Scientist: The target is a DUF6265 family protein from Alphaproteobacteria: MPRPRLLAYAAIAFLACPSAHAGDFDWLTGHWRSEQGSKVSEEMWTNGEGGVYFAVNRSLKDGKTGNFEFIRITTGPDAAYIAQPGGGTPVAFPLVEHSASSAVFLKPDHDYPQKISYVRDGNRLTATISKADGADATSWAWTLVEE

The starting nanobody, numbered sequentially like the target, is: QVQLVESGGGLVQAGGSLRLSCAASGNIKHVYDMGWYRQTPGSQRELVATIFINRYTGAGNTNYVDSVKGRFTISGDNAKNTVYLQMSSLKPEDTAVYYCNLDEFTFVEENDYDYWGQGTQVTVSS

Predicted structure:
Amino acid sequence: MPRPRLLAYAAIAFLACPSAHAGDFDWLTGHWRSEQGSKVSEEMWTNGEGGVYFAVNRSLKDGKTGNFEFIRITTGPDAAYIAQPGGGTPVAFPLVEHSASSAVFLKPDHDYPQKISYVRDGNRLTATISKADGADATSWAWTLVEE
Amino acid sequence: QVQLVESGGGLVQAGGSLRLSCAASGNIKHVYDMGWYRQTPGSQRELVATIFINRYTGAGNTNYVDSVKGRFTISGDNAKNTVYLQMSSLKPEDTAVYYCNLDEFTFVEENDYDYWGQGTQVTVSS
Repeated sequence: MPRPRLLAYAAIAFLACPSAHAGDFDWLTGHWRSEQGSKVSEEMWTNGEGGVYFAVNRSLKDGKTGNFEFIRITTGPDAAYIAQPGGGTPVAFPLVEHSASSAVFLKPDHDYPQKISYVRDGNRLTATISKADGADATSWAWTLVEE
Repeated sequence: QVQLVESGGGLVQAGGSLRLSCAASGNIKHVYDMGWYRQTPGSQRELVATIFINRYTGAGNTNYVDSVKGRFTISGDNAKNTVYLQMSSLKPEDTAVYYCNLDEFTFVEENDYDYWGQGTQVTVSS
């Protein structure tokens, strides 16, 4: 009886980088705001005209700016979330998945965060940062400001 | 939970200096505000100074009440989750209990927490 060879080549599925089209993040567009007493957190997103969504994140306390961050999401085959905390050196987080109301960006070789996700549910937006495996997570939530 | 430990209070002559410290420990979020408030008997707590902290990008903006501008300096050590209040040119009107505060800015399903230390007495004699 011939002995079968036990080493089988496992098919490796190549994961292509997700592509994004210019309208794929339109669900982010708008003025997102939360407040409690004198504390405010905001994120303000442009539309995606020109293939890039621009945003500002800021915190306020007692009517004064605490922290801020410039953000953009680029579309196309190399879609990414690009963070500039305090307007500093950009850090790019490649897109790894998205839907009509969610997006996940991952940079496993970054110190922290390694993973950034957004989920929209109606007029509520939640952002979560974490390590790549979801550890050490912190979330922020905002409500859409009606105009 | 977050615990705040203040130190550095005491008795000092008018015109003197003190340095307050507040160390935060426990489950501290990545972006928060820390600061100092003060209170005399029969009055509400008054803002003295605040500093915004991002544990990964460093300290952000500072804010001071007008009566301490140019005399007090708030600073942070992001690696230690500690803030300092350097108090110079102290006046008898600065006599109060000084409280450390930490505020979180997440706004998820539950209210953000704000945490307070037990306070440290600063007494400025003429």

All structures and effects on binding here are inferred from computer predictions, not measured.

The first round makes Asp103Tyr, Phe105Tyr and Phe107Ser in CDR3. Asp103 forms a salt bridge with target Lys61, Phe105 rests against Lys39, Ser59 and Lys61, and Phe107 covers a strand patch including Ser34, Gln36 and Val40. Would this hurt the binder's grip?

Colleague: Yes, predicted binding weakens sharply, and no reliable pose emerges. Losing both a charge pair and a broad aromatic contact could explain it, though the effects can't be separated.

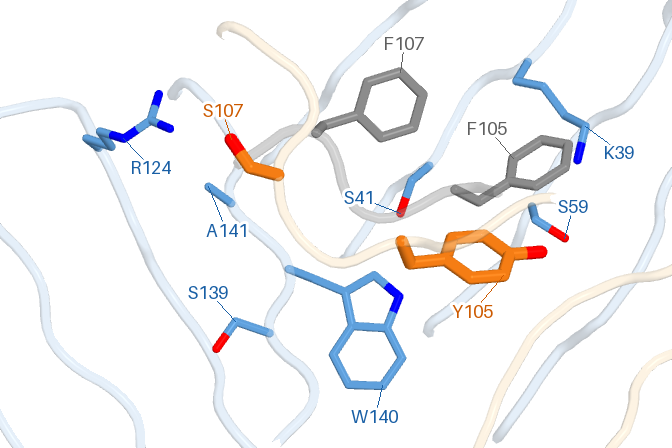
Phe105Tyr and Phe107Ser near target Lys39, Ser41 and Ser59, with old side chains gray, new ones orange and target residues blue. In every panel, a dashed line is a polar contact in that particular model; a bond that most other predictions lack is treated as absent in the text.

Scientist: Next come Phe52Leu and Thr57Tyr in CDR2, with Thr106Phe in CDR3. Phe52 lies against target Ser59, Gly66 and Asn67, Thr57 meets Pro85, and Thr106 touches Trp140 while pairing backbones with Ala141. Is binding stronger than the baseline's?

Colleague: No, it is predicted to be much weaker, with no dependable placement. Leucine gives up a flat ring, and two bulky replacements may crowd the interface.

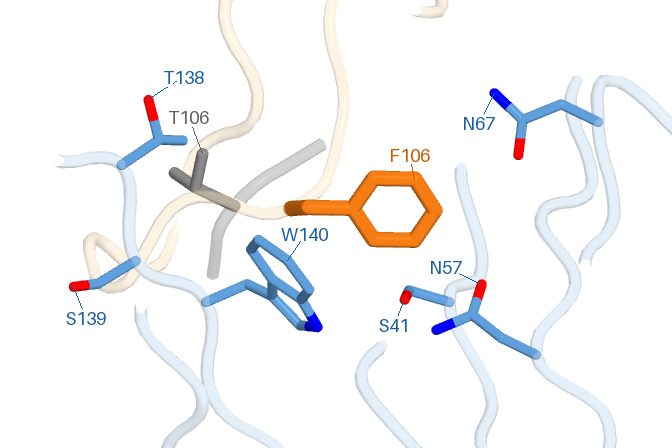
Thr106Phe beside target Thr138, Ser139 and Trp140.

Scientist: What is the expected effect of Phe107Arg alone, replacing the ring on that strand patch?

Colleague: It is expected to diminish binding. Arg107 only grazes target Ser139, and the binder's hydrogen bonds to Lys61 from Asn101 and to Ala141 from Thr106 disappear. The patch probably suits a ring better than a flexible cation, especially beside target Lys39.

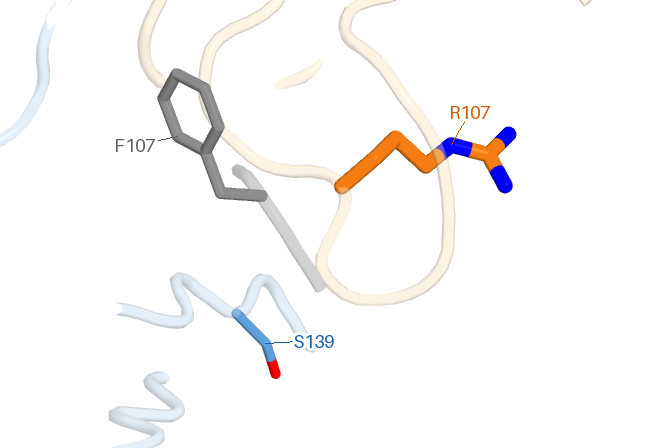
Phe107Arg near target Ser139, with the old binder overlaid on the new pose.

Scientist: Suppose we combine Asp33Lys, Phe52Ser and Thr106Glu. Asp33, in CDR1, pairs with target Lys61, while Phe52 and Thr106 still contact the Gly66 and Trp140 regions. Would this be a poorer binder?

Colleague: Yes, a far poorer one in the prediction, which finds no convincing pose. Lys33 may repel target Lys61, and serine offers little of Phe52's packing surface.

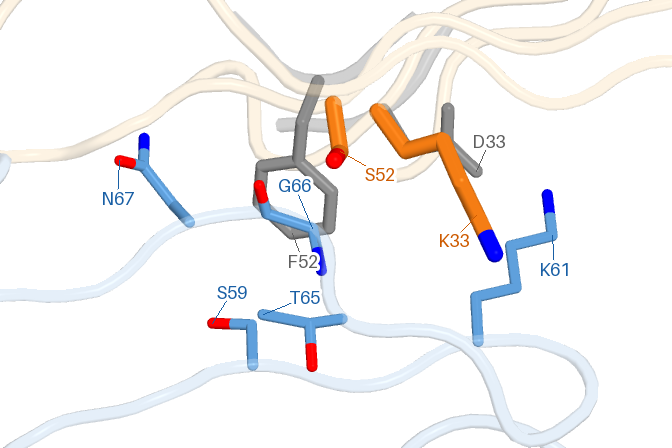
Phe52Ser and Asp33Lys near target Ser59, Lys61 and Gly66, with the variant overlaid on the earlier pose.

Scientist: Take Glu104Asn, Phe105Asp and Asn111Ser in CDR3. Glu104's backbone bonds to target Lys39, Phe105 touches both Lys39 and Lys61, and Asn111 meets Gln36. Does binding improve on the baseline?

Colleague: No, predicted binding is on a par, so we keep the starting design. Asn104 and Ser111 make no lasting contact, but Asp105 forms a salt bridge with target Lys39, perhaps offsetting the lost packing.

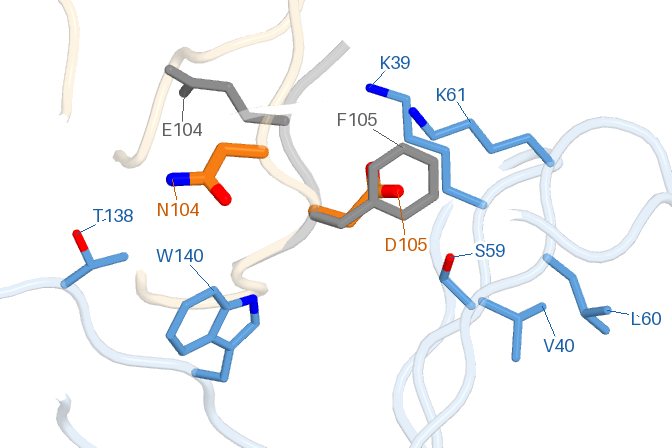
Phe105Asp and Glu104Asn near target Lys39, Ser59 and Lys61.

Scientist: Consider Tyr56Asp in CDR2, with Val108Gln and Asp112Tyr in CDR3. Tyr56 leans on the target's Tyr112, Val108 on Ser139 and Trp140, and Asp112's backbone bonds to Gln36. Would these loosen the binder's hold?

Colleague: Yes, modelled binding weakens, and the pose is uncertain. Putting polar groups in place of two side chains that lie against target aromatics is a plausible cause.

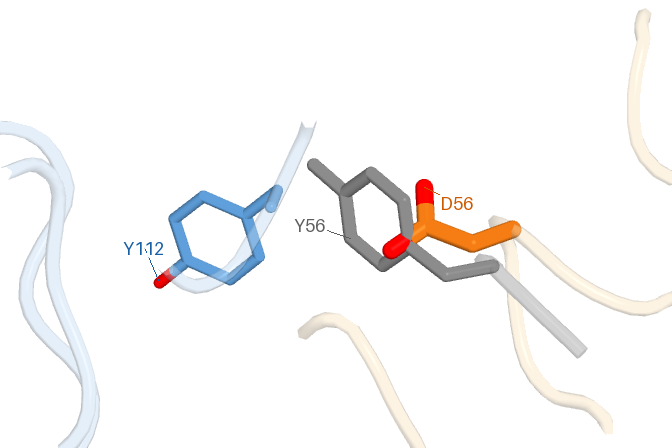
Tyr56Asp near target Tyr112, with the variant overlaid on the earlier pose.

Scientist: Do Phe52Trp, Glu104Pro and Phe105Met strengthen binding? They alter the ring over target Gly66 and two CDR3 contacts with Lys39.

Colleague: Yes, stronger binding is predicted, and this becomes the baseline. Trp52 keeps the packing and adds a hydrogen bond to target Asn67. Pro104 just brushes Trp140, Met105 stays against Lys39, and the binder's Asp103 now pairs with Lys39 too. The larger ring may fit better and proline may stiffen the loop, but neither is tested alone.

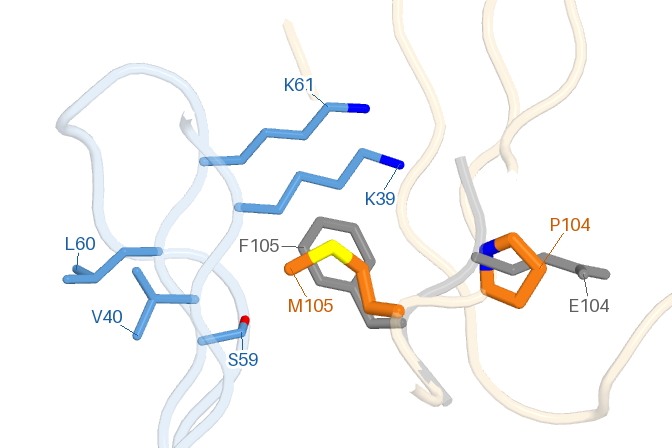
Phe105Met and Glu104Pro near target Lys39, Ser59 and Lys61.

Scientist: What should we expect from Asp112Ala? The backbone of this CDR3 residue now bonds to target Gln36 and Lys39.

Colleague: Weaker binding is expected. Ala112 retains only the Lys39 bond, and the binder's Thr106 loses target Trp140 and Ala141. Since alanine has the same backbone groups, the aspartate may act indirectly by shaping the loop.

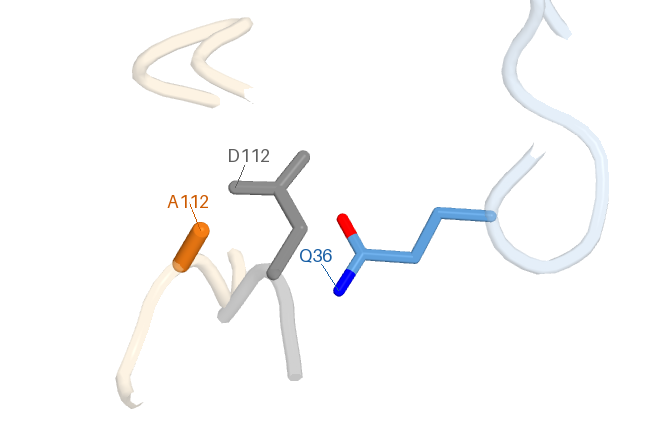
Asp112Ala near target Gln36, with the old binder overlaid on the new pose.

Scientist: Suppose His30Arg in CDR1 joins Asp103Glu and Tyr113Asp. His30 sits against target loop residues Tyr112 and Asp136, Asp103 bridges Lys39 and Lys61, and Tyr113 has no stable contact. Would the binder be poorer?

Colleague: Yes, far poorer by prediction, with no trustworthy pose. Glutamate keeps the charge but may be too long to fit between the lysines. Either other substitution could also be responsible.

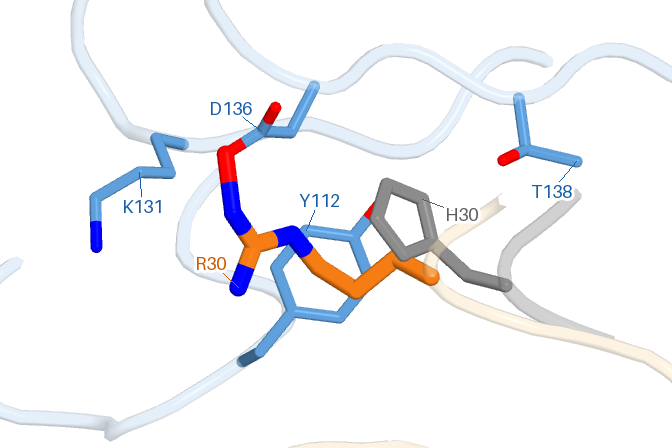
His30Arg near target Tyr112, Lys131 and Asp136.

Scientist: Now take Trp52Phe, Pro104Phe and Met105Asp. Trp52 spans target Ser59, Gly66 and Asn67, Pro104 skims Trp140, and Met105 touches Lys39. Is binding better than the baseline's?

Colleague: No, predicted binding declines steeply. Phe52 touches only target Asn67, the backbones of Phe104 and Asp105 bond to Lys39 and Trp140 respectively, and Thr106 loses its contacts. Phe52 and Asp105 were tolerated together earlier, so suspicion falls on Phe104 or the combination.

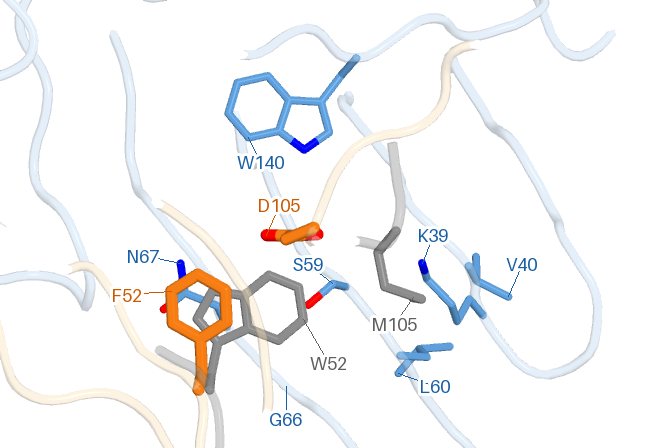
Met105Asp and Trp52Phe near target Lys39, Asn67 and Trp140.

Scientist: Would Trp52Asn, Phe107Ala and Asp114Trp hurt the grip? The two rings cover the target's Gly66 and Val40 patches, while Asp114, in CDR3, lightly touches Lys39 and Lys61.

Colleague: Yes, the predicted loss is large, and the binder has no clear placement. Removing both rings probably strips away too much packing, and an acid near the lysines goes too.

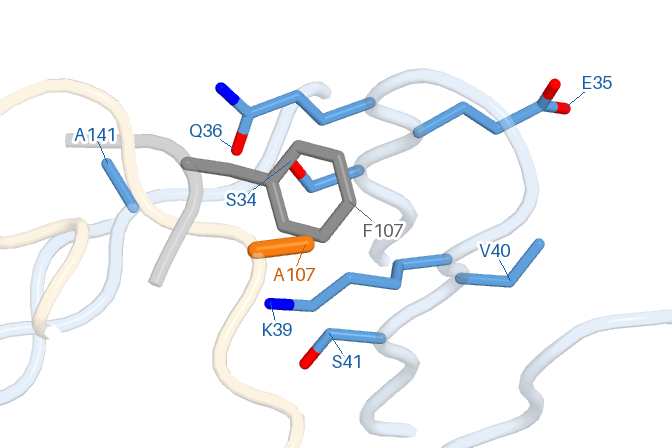
Phe107Ala near target Ser34, Gln36, Lys39 and Val40.

Scientist: Does Asp103Gly alone, replacing the partner of target Lys39 and Lys61, give stronger binding?

Colleague: No, computed binding weakens. Gly103 hardly reaches either lysine, and both of that position's salt bridges vanish. This suggests the carboxylate matters, though glycine may also loosen the loop.

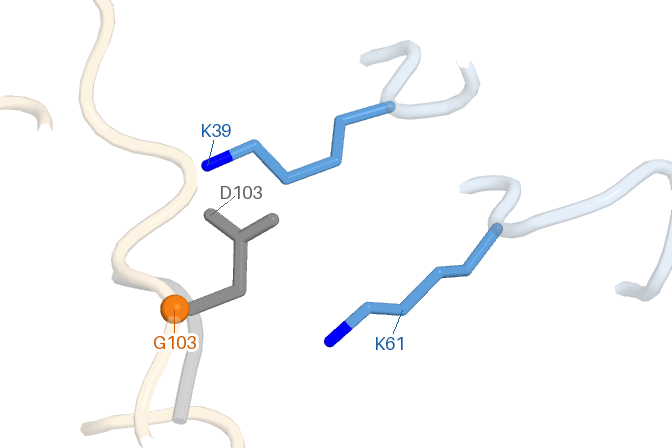
Asp103Gly near target Lys39 and Lys61.

Scientist: And what is the expected effect of Asp33Ala? Asp33 also forms a salt bridge with target Lys61.

Colleague: It is expected to enhance binding, and becomes the baseline. Ala33 scarcely meets Lys61, but framework residues Tyr37 and Leu47 now settle against target Asp62. With Asp103 already pairing with Lys61, the second acid may be dispensable, and removing it may ease the approach to Asp62.

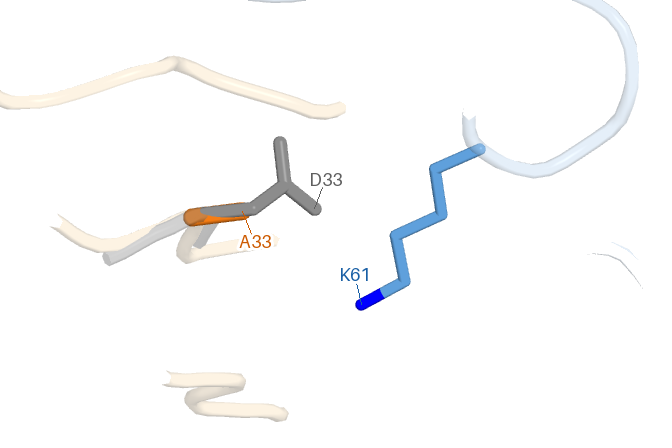
Asp33Ala near target Lys61.

Scientist: Suppose we make Glu109Asp, at a CDR3 position with no consistent target contact. Would that be a poorer binder?

Colleague: No, it is predicted to be about as good, and the baseline stays. Asp109 likewise stays clear of the target. The binder's Asp112 loses its backbone bond to Gln36, apparently at little cost.

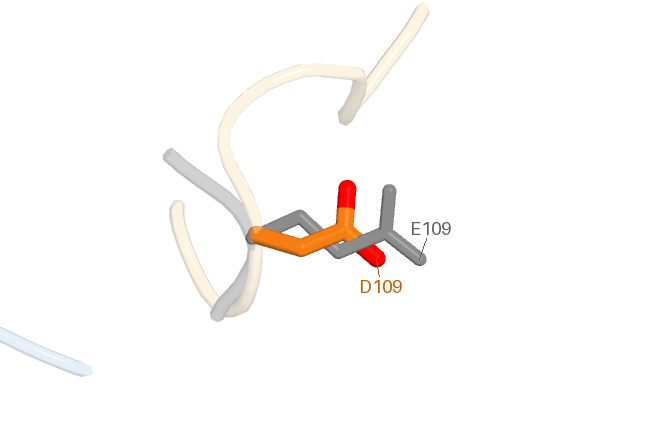
Glu109Asp, with no target residue close enough to be drawn.

Scientist: Take Lys29Asn and His30Phe in CDR1, plus Asp103Glu. Lys29 touches target Thr138, His30 meets Tyr112 and hydrogen-bonds to Asp136, and Asp103 holds both lysines. Does binding improve on the baseline?

Colleague: No, modelled binding drops greatly. Asn29 loses contact, and Phe30 nestles among target Tyr112, Ile129, Thr138 and Trp140 but cannot make the Asp136 bond. Glu103 keeps only the Lys61 salt bridge, and the framework leaves Asp62. The extra hydrophobic packing seems not to repay these losses.

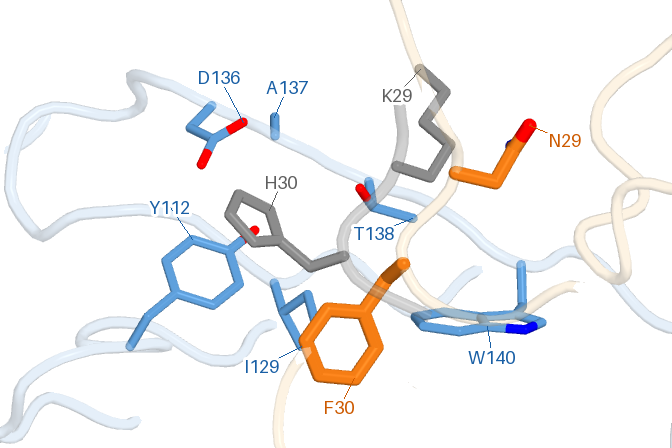
His30Phe and Lys29Asn near target Tyr112, Asp136 and Thr138.

Scientist: Consider Met34Arg in CDR1, Ile53Thr in CDR2 and Thr106Asn. Met34 has no regular target contact, Ile53 grazes Asn67, and Thr106 holds Trp140 and Ala141. Would these hurt the grip?

Colleague: No, they are predicted to improve it, and all are kept. Arg34 stays off the target, Thr53's backbone bonds to Asn67, and Asn106 keeps Trp140 but not Ala141. The binder's Tyr32 now meets Trp140, and Arg55 forms salt bridges with target Glu43 and Glu69. CDR2 probably reseats, though no single substitution can be credited.

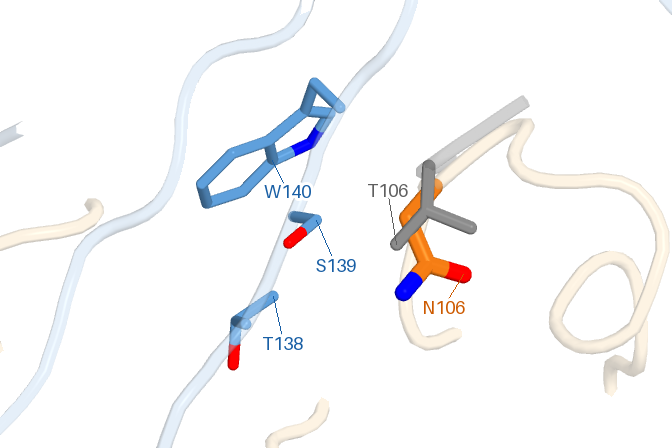
Thr106Asn near target Thr138, Ser139 and Trp140.

Scientist: Which design is best overall?

Colleague: That one, with a confidently modelled interface and far better predicted binding than the start. It carries Asp33Ala, Met34Arg, Phe52Trp, Ile53Thr, Glu104Pro, Phe105Met and Thr106Asn: QVQLVESGGGLVQAGGSLRLSCAASGNIKHVYARGWYRQTPGSQRELVATIWTNRYTGAGNTNYVDSVKGRFTISGDNAKNTVYLQMSSLKPEDTAVYYCNLDPMNFVEENDYDYWGQGTQVTVSS

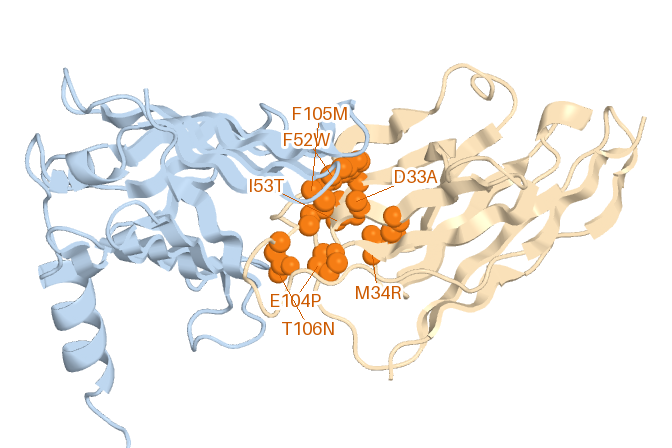
The final complex, with the target pale blue, the binder pale orange and side chains that differ from the start as orange spheres.

Scientist: So what does this target want from a binder?

Colleague: The predictions favor aromatic rings on its strands: Phe107 over the patch around target Val40, and Trp52 over Ser59, Gly66 and Asn67. They also favor placed charges, with Asp103 between target Lys39 and Lys61, and Arg55 against Glu43 and Glu69.

In the best model, the binder's Tyr32, Asn106 and Val108 surround target Trp140, Tyr56 lies against Pro85 and Phe93, and His30 bonds to Asp136, though none is tested alone. Alanine suits position 33, aspartate is worth keeping at 112, and 105 and 109 show some latitude.

Avoid arginine at 107 and glycine at 103. Smaller side chains at 52 or 107, glutamate at 103 and replacing His30 also look unfavorable, though that evidence comes only from combined substitutions.